# An antibody Fv against the toxin HicA

HicA, from an Actinomycetes bacterium, is the toxin of a toxin–antitoxin pair. The site studied here spans helical, strand and loop surfaces.

Target, possibly one domain of the protein: MKKIEKSLRNLRNNPENAQFAELLAVCVYFFGKPHRHGGSHIVFRTGLLEDPRIVIQARGKSAMGYQVRQLLMLIDKMERDSSHD

Starting Fv: VH: DVQLQESGPSLVKPSQTLSLTCSVTGDSITSGDWSWIRKFPGNRLEYMGYVGYDGDTYYNPSLKSRISITRDTSKNQYYLDLNSVTTEDTATYYCANLLNGYWGQGTLVTVSA VL: DIVLTQSPATLSVTPGNSVSLSCRASQSFFIILHWYQQKSHESPRLLIKYKRKRESGIPSRFSGSGSGTDFTLSINSVETEDFGMYFCQQYFQQLRTFGGGTKLEIK

A model of the two together, with the target as the first chain:
């Protein structure tokens, strides 16, 4: 099983208790090099006009659940657009 | 209306630096990401990179050590510098905001002795 | 290494007929794919974004389709202003990669 597919499954199963390191790894896989806005915010360019950036921030070792859900919605949108003919 | 206009020399000698300016009107360059793209003889397109809304940059790995993209927000301009050019850098150079679909008209730069 | 292979390289058509242009990607997942038109002495123009979404102002005779690695730009009832180059373009991790293009020319 590919590592990123496992990470996506973990995020989908339990977004409210996700590890920040896993959220970060998925973002890096899809969007490439992160950009920091000083402090704890990490910004990724998505290549999408309607959602051109996604922002993530750690809460200790944990991801913020709403940011995990935002990422998953964006990925589902990308999959839907690619599979919806 | 947003307009982009390339300017700079049309002839550059090998080993020199190719320098171009993109002048943007109708929008602030702090509003998005601003790219350079080139078209080679034979119609192949190559994405070169961008300077972002925040001044961060991205460069195509194929150009990494030779390329610099900078901006001047007070003039609403951004720039391409391509170092150590060869005749293989002969191309039409475009500035663009790709997410919004804005392109300049393009400028042909010939690299020749 | 992402490679976009467009075929055919040249497509000759009589105005009024319909055509399909092919773009094949070397990888199959999470593809953001766009189609551009470039006429002689003009800059590229975005036609179709996200595989099938027409850009504003693009005539309805243009449509995009496809899934997996195989994508198609269709032009129903080609008009004389449609002749020129067509490129597919993939976005991945901030890099844009263009296909080699298809030249649409009058038969």
């Amino acid at each position: 099983m590919k590592k990123i597919e496992k990470s996506l499954r973990n995020l989908r199963n339990n977004p409210e208790n996700a590890q920040f390191a896993e959220l970060l790894a998925v973002c890096v896989y899809f969007f490439g090099k992160p950009h920091r806005h000083g402090g704890s915010h990490i910004v990724f360019r998505t290549g999408l006009l309607e959602d051109p950036r996604i922002v993530i921030q750690a809460r200790g070792k944990s991801a913020m659940g709403y940011q995990v859900r935002q990422l998953l919605m964006l990925i589902d949108k990308m999959e839907r657009d690619s599979s919806h003919d | 209306d947003v307009q982009l206009q390339e300017s700079g020399p049309s002839l550059v000698k090998p080993s020199q630096t190719l320098s171009l300016t993109c002048s943007v009107t109708g929008d602030s360059i702090t509003s998005g990401d601003w790219s350079w793209i080139r078209k080679f003889p034979g119609n192949r397109l190559e994405y070169m990179g961008y300077v972002g809304y925040d001044g961060d940059t991205y460069y195509n790995p194929s150009l990494k050590s030779r390329i610099s993209i900078t901006r001047d927000t007070s003039k609403n301009q951004y720039y391409l510098d391509l170092n150590s050019v060869t005749t293989e850098d002969t191309a039409t150079y475009y500035c663009a905001n790709l997410l919004n679909g804005y392109w300049g008209q393009g400028t042909l730069v010939t690299v020749s002795a | 290494d992402i490679v976009l292979t467009q075929s055919p390289a040249t497509l000759s058509v009589t105005p009024g007929n319909s055509v399909s242009l092919s773009c094949r990607a070397s990888q199959s997942f999470f593809i953001i794919l766009h189609w551009y038109q470039q006429k002689s002495h003009e800059s590229p123009r975005l036609l179709i974004k996200y595989k099938r979404k027409r850009e504003s102002g693009i005539p309805s005779r243009f449509s995009g389709s496809g899934s997996g690695t195989d994508f198609t730009l269709s032009i129903n009832s080609v008009e004389t202003e449609d002749f020129g180059m067509y490129f597919c373009q993939q976005y991945f991790q901030q890099l844009r990669t263009f296909g080699g293009g298809t030249k649409l020319e009058i038969k």

Residues are numbered sequentially along each chain, without an antibody numbering scheme. All structures and outcomes come from computational prediction, and none has been tested experimentally. Each mutant is built on and compared with the incumbent, the best design so far.

## The strand face and the helical patch

Heavy D33M makes the modelled interaction weaker. Asp33 forms a salt bridge with target Arg45, whereas methionine finds no lasting partner. Heavy Asp56 picks up a bridge to that arginine, but apparently cannot compensate.

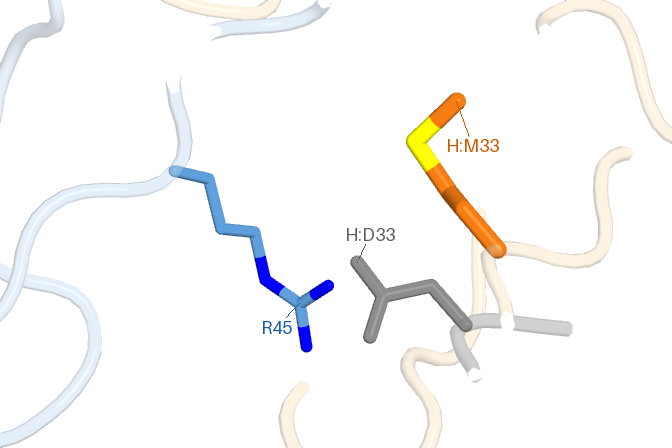
Heavy D33M beside target Arg45, with the old side chain gray, the new one orange and target residues blue. Here and below, any dashes link polar atoms that lie close in one sampled model; only those that persist from model to model count as bonds in the text.

Light F30Y leaves the modelled interaction about the same. The phenylalanine lies against target Phe30, Met78 and Glu79. Tyrosine trades Met78 for Leu8 and Ile75 and hydrogen-bonds to Glu79, without evident benefit, so the starting design stays.

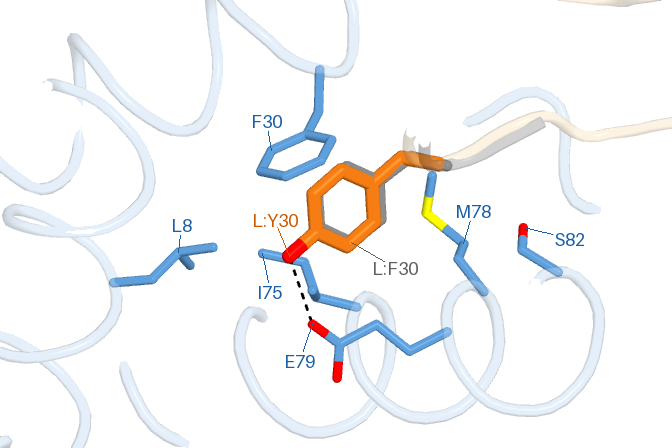
Light F30Y among target Leu8, Phe30, Ile75, Met78, Glu79 and Ser82.

Heavy N100L with light F29V/F30Y/R52S weakens the modelled interaction. Leucine, like the asparagine before it, only grazes target Leu49, and light Tyr30 holds the helical patch. However, valine loses target Tyr29, and serine gives up arginine's hydrogen bonds to the target backbone at Asp81 and His84. No single swap can be blamed.

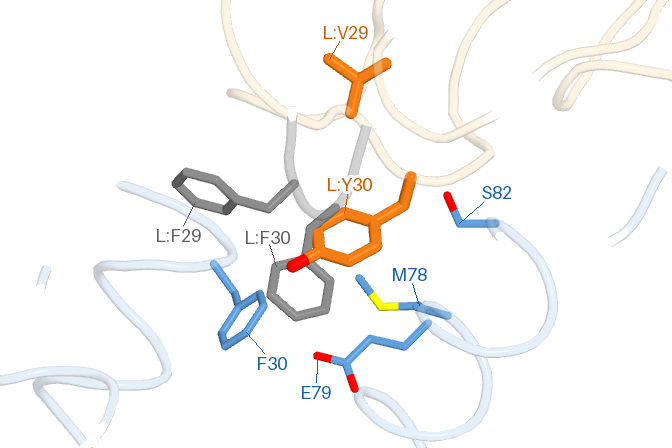
Light F30Y and F29V, with the old binder overlaid on the new pose, near target Phe30, Met78, Glu79 and Ser82.

## The loop after the target's Arg45

With light I32Y, the modelled interaction holds steady. Isoleucine touches target Leu48; tyrosine instead reaches Thr46, Gly47 and Met78 and hydrogen-bonds to the backbone of Phe30 and Thr46. Contacts with target Tyr29 disappear, perhaps offsetting the gain.

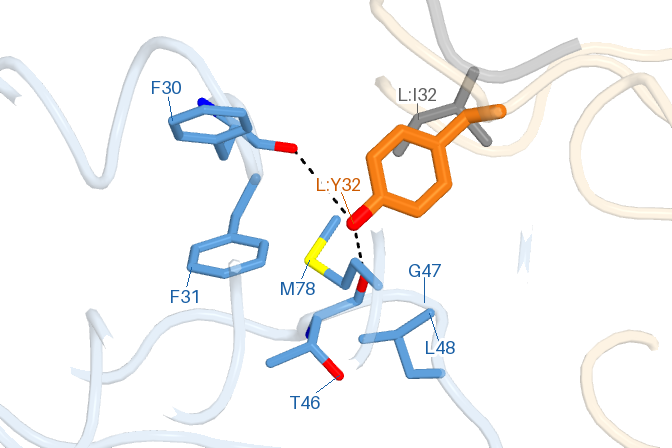
Light I32Y, with the old binder overlaid, near target Phe30, Thr46, Gly47, Leu48 and Met78.

Heavy Y50R also makes little difference to the modelled interaction. A hydrogen bond to target Arg45 gives way to a close pairing of positive charges. Heavy Asp56 gains a salt bridge to Arg45, which may soften the repulsion.

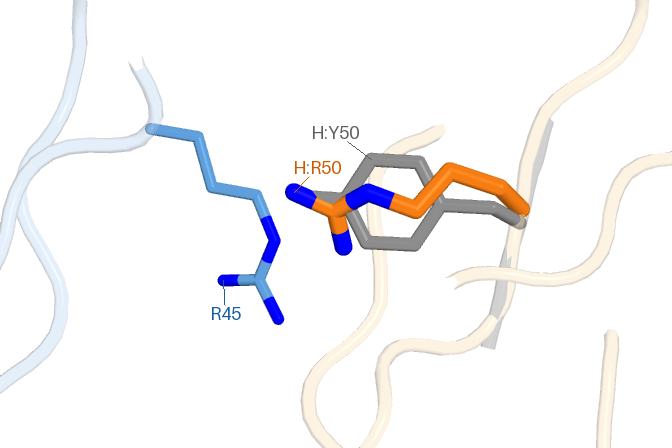
Heavy Y50R beside target Arg45.

The modelled interaction becomes far weaker with heavy G52L and light F29Y/Y50F/Y91R. Previously, the glycine skims target Arg45, the phenylalanine meets Tyr29, and the two tyrosines cover the loop from Thr46 to Leu49. The mutant has no reliably predicted placement, so contacts cannot identify the cause.

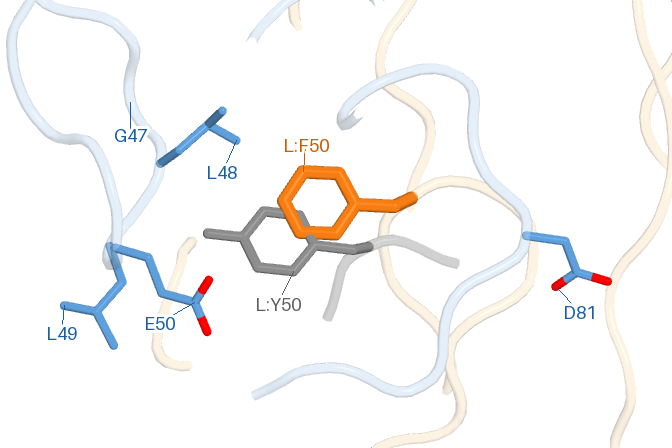
Light Y50F near target Gly47, Leu48, Leu49, Glu50 and Asp81.

## Between the loop and the helix

Light F30Y/I32Y/R52S/L95K strengthens the modelled interaction and becomes the incumbent. Tyr30 rests on target Phe30, Glu79 and Ser82. Tyr32 extends isoleucine's Leu48 contact to Thr46, Gly47 and Met78, hydrogen-bonding to the Thr46 backbone. Ser52 surrenders its predecessor's bonds and position 95 remains out of contact, while light Ile31 settles against target Met78, Asp81 and Ser82. Neither tyrosine helps alone, so credit belongs to the combination.

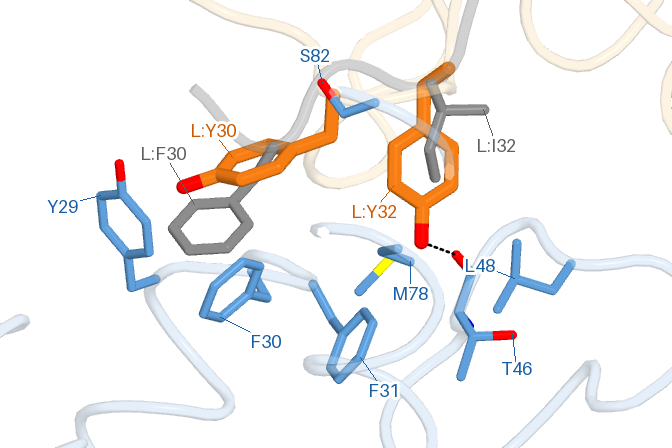
Light F30Y and I32Y near target Tyr29, Phe30, Thr46, Leu48, Met78 and Ser82.

Light Y30R makes the modelled interaction much weaker. Arginine keeps target Phe30 and forms a salt bridge with Glu79, but loses Ser82, and neighbouring light residues lose contacts with Asp81. The patch seems to suit a neutral ring better than a charge that is costly to strip of water.

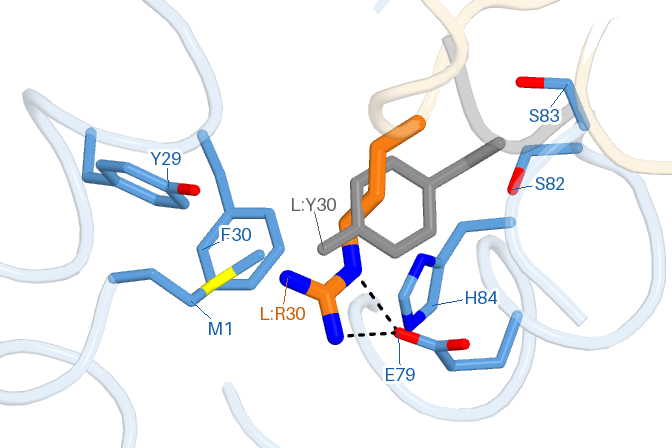
Light Y30R near target Tyr29, Phe30, Glu79 and Ser82.

## The heavy-chain flank

Heavy L99W yields a weaker modelled interaction. Leucine fits against target Gly47 and Leu49, but tryptophan keeps no stable contact, and heavy Tyr53 loses target Arg53. The bulky indole probably cannot occupy the same space.

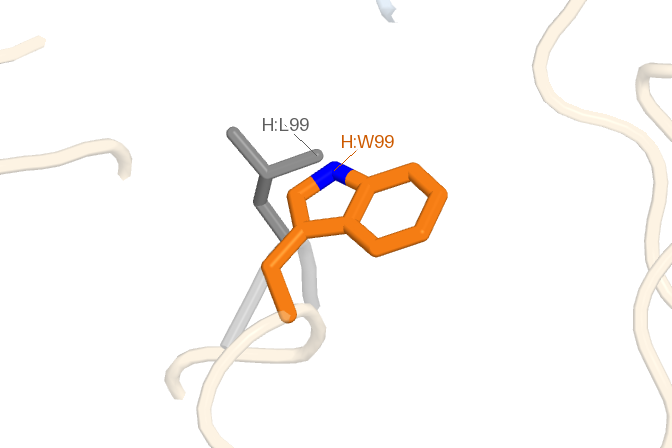
Heavy L99W, with the old binder overlaid and no target residue close enough to draw.

The modelled interaction is essentially unchanged by heavy Y53H, and the incumbent stays. Tyrosine lies against target Arg45 and Arg53, while the smaller histidine merely brushes Arg45. Heavy Asp54 also loses its bridge to Arg45, suggesting that this edge has some slack.

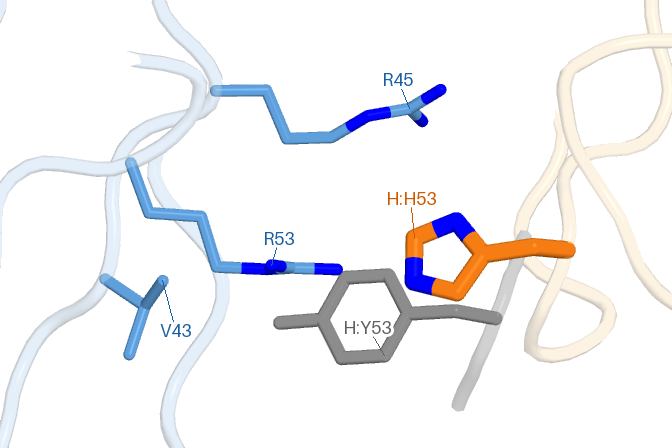
Heavy Y53H near target Val43, Arg45 and Arg53.

## The light chain across the site

Light Y91N gives a stronger modelled interaction and is carried forward as the incumbent. Where tyrosine leans on target Gly47, asparagine hydrogen-bonds to its backbone, and light Lys49 now reaches target Leu49. A smaller polar side chain may let the loop sit more comfortably.

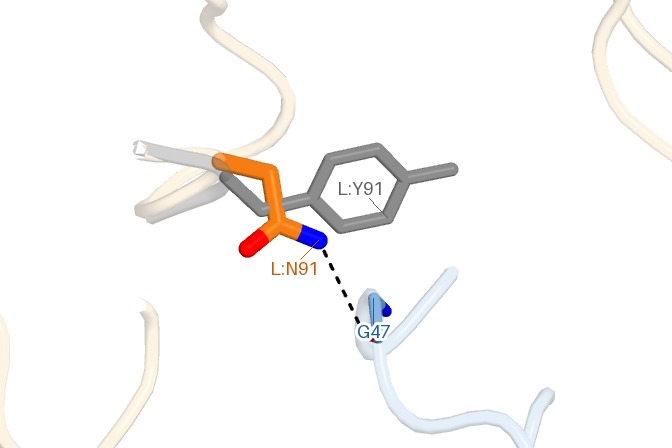
Light Y91N beside target Gly47.

Heavy Y53E with light Y30M/K51L/Q94N leaves the modelled interaction roughly level, and is not adopted. Glutamate replaces ring contacts with a salt bridge to target Arg53, and methionine covers Phe30, Met78 and Glu79. Leucine touches Ser82 but forfeits lysine's backbone bonds and Asp85 salt bridge. Asparagine preserves glutamine's bond to the target's Arg45 backbone and adds one to Phe31. Gains and losses may cancel.

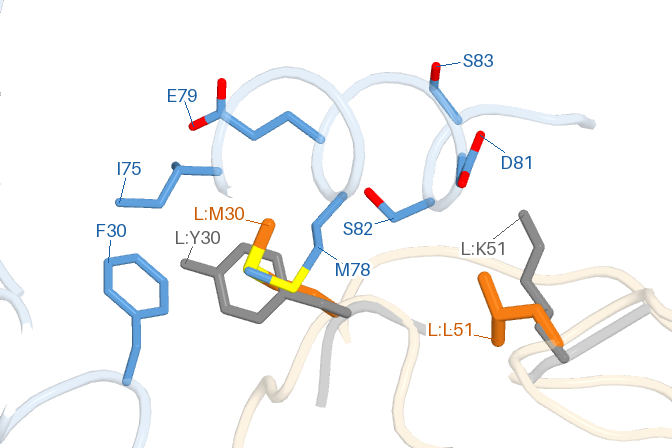
Light Y30M and K51L near target Phe30, Met78, Glu79, Asp81 and Ser82.

Light Y30K sharply weakens the modelled interaction. Lysine keeps target Phe30 and pairs with Glu79, yet tyrosine's Ser82 contact goes, and light Ile31 leaves Asp81 and Ser82. As with arginine, a salt bridge appears to be poor payment for disturbed packing.

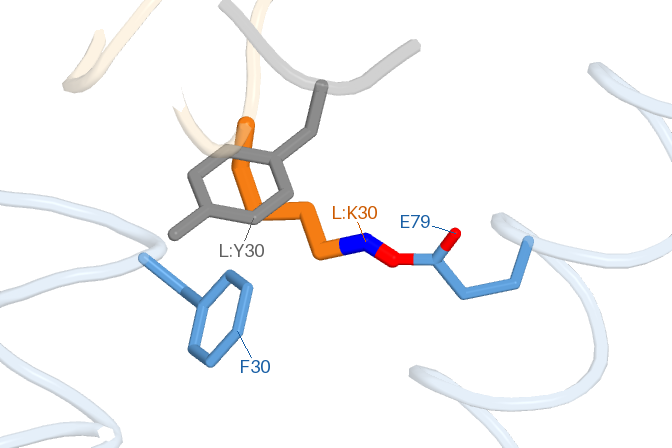
Light Y30K, with the old binder overlaid, beside target Phe30 and Glu79.

## Around the target's Arg45–Leu49 segment

Heavy N100L, tested alone, has no clear effect on the modelled interaction. Asparagine has no persistent partner here and leucine only skims target Leu49, so the position seems peripheral.

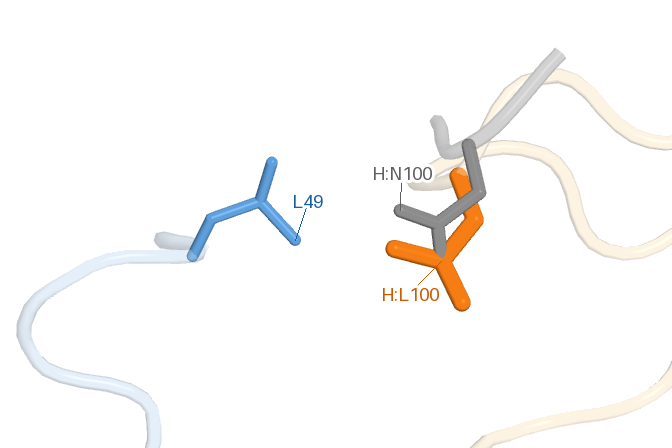
Heavy N100L beside target Leu49.

Under light Q94I, the modelled interaction gets far weaker. Glutamine lies along target Arg45 and hydrogen-bonds to its backbone. Isoleucine cannot make that side-chain bond and just brushes Pro34. The Fv shifts, losing contacts with target Glu79, Asp81 and Ser82, which suggests that the amide helps set its orientation.

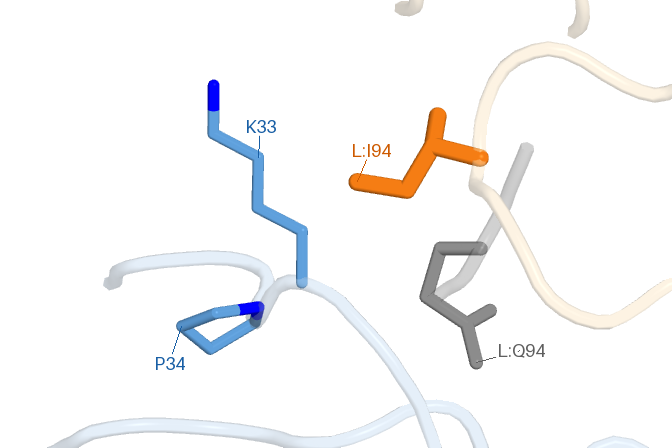
Light Q94I, with the old binder overlaid, near target Lys33 and Pro34.

Light Y50S produces a much weaker modelled interaction. Tyrosine covers target Gly47, Leu48 and Leu49 and hydrogen-bonds to the backbone of Gly47 and Leu49. Serine has a hydroxyl too, but is apparently too short to engage the loop, and light Ile31 and Tyr32 lose contacts as well.

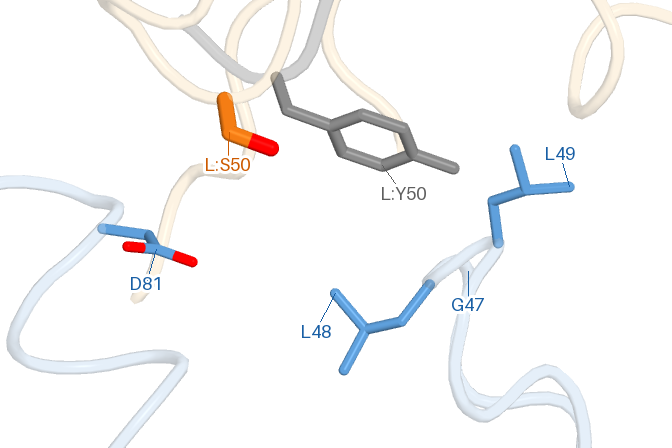
Light Y50S near target Gly47, Leu48, Leu49 and Asp81.

Light N91Q keeps the modelled interaction about level, and asparagine is retained. The longer glutamine loses the bond to target Gly47 and hardly touches it. Asparagine's advantage over tyrosine may therefore owe more to removing the ring than to that hydrogen bond.

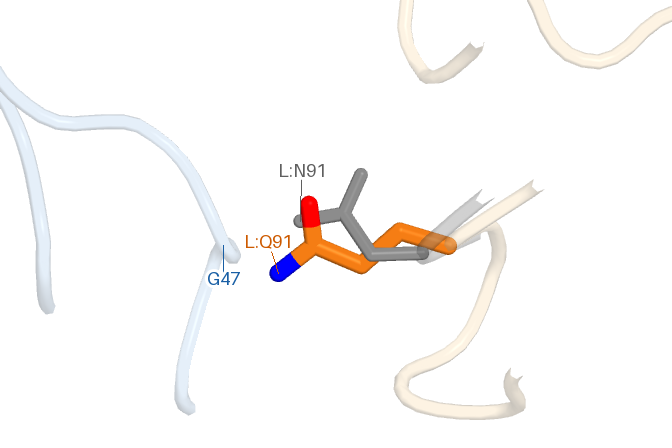
Light N91Q beside target Gly47.

## The whole interface

The best design carries light F30Y/I32Y/R52S/Y91N/L95K and the original heavy chain. Its modelled interaction is far stronger than at the start, with a confidently predicted interface.

Final Fv: VH: DVQLQESGPSLVKPSQTLSLTCSVTGDSITSGDWSWIRKFPGNRLEYMGYVGYDGDTYYNPSLKSRISITRDTSKNQYYLDLNSVTTEDTATYYCANLLNGYWGQGTLVTVSA VL: DIVLTQSPATLSVTPGNSVSLSCRASQSFYIYLHWYQQKSHESPRLLIKYKSKRESGIPSRFSGSGSGTDFTLSINSVETEDFGMYFCQQNFQQKRTFGGGTKLEIK

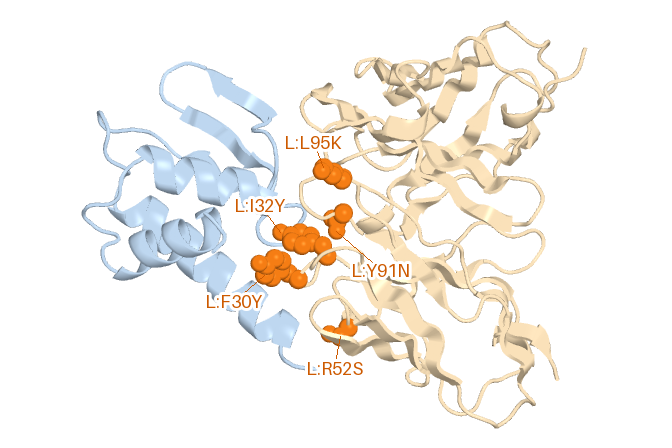
The final complex, with the target pale blue, the binder pale orange and side chains that differ from the start as orange spheres.

The predictions favor a binder that grips the target's Arg45–Leu49 segment and the adjoining helical patch together. At target Arg45, they favor aspartate at heavy 33 and an amide at light 94 that can bond to the backbone. Along the loop, they favor tyrosine at light 50, an amide at light 91 and leucine over tryptophan at heavy 99. Light 30 suits a neutral, largely hydrophobic side chain against target Phe30 and Glu79, while tyrosine at light 32 links loop and helix, though its benefit appears only in combination.

Heavy 50, 53 and 100 tolerate the swaps tried. The predictions argue against removing the charge at heavy 33, shortening light 50 to serine, making light 94 hydrophobic, or placing a positive charge at light 30, however inviting target Glu79 looks.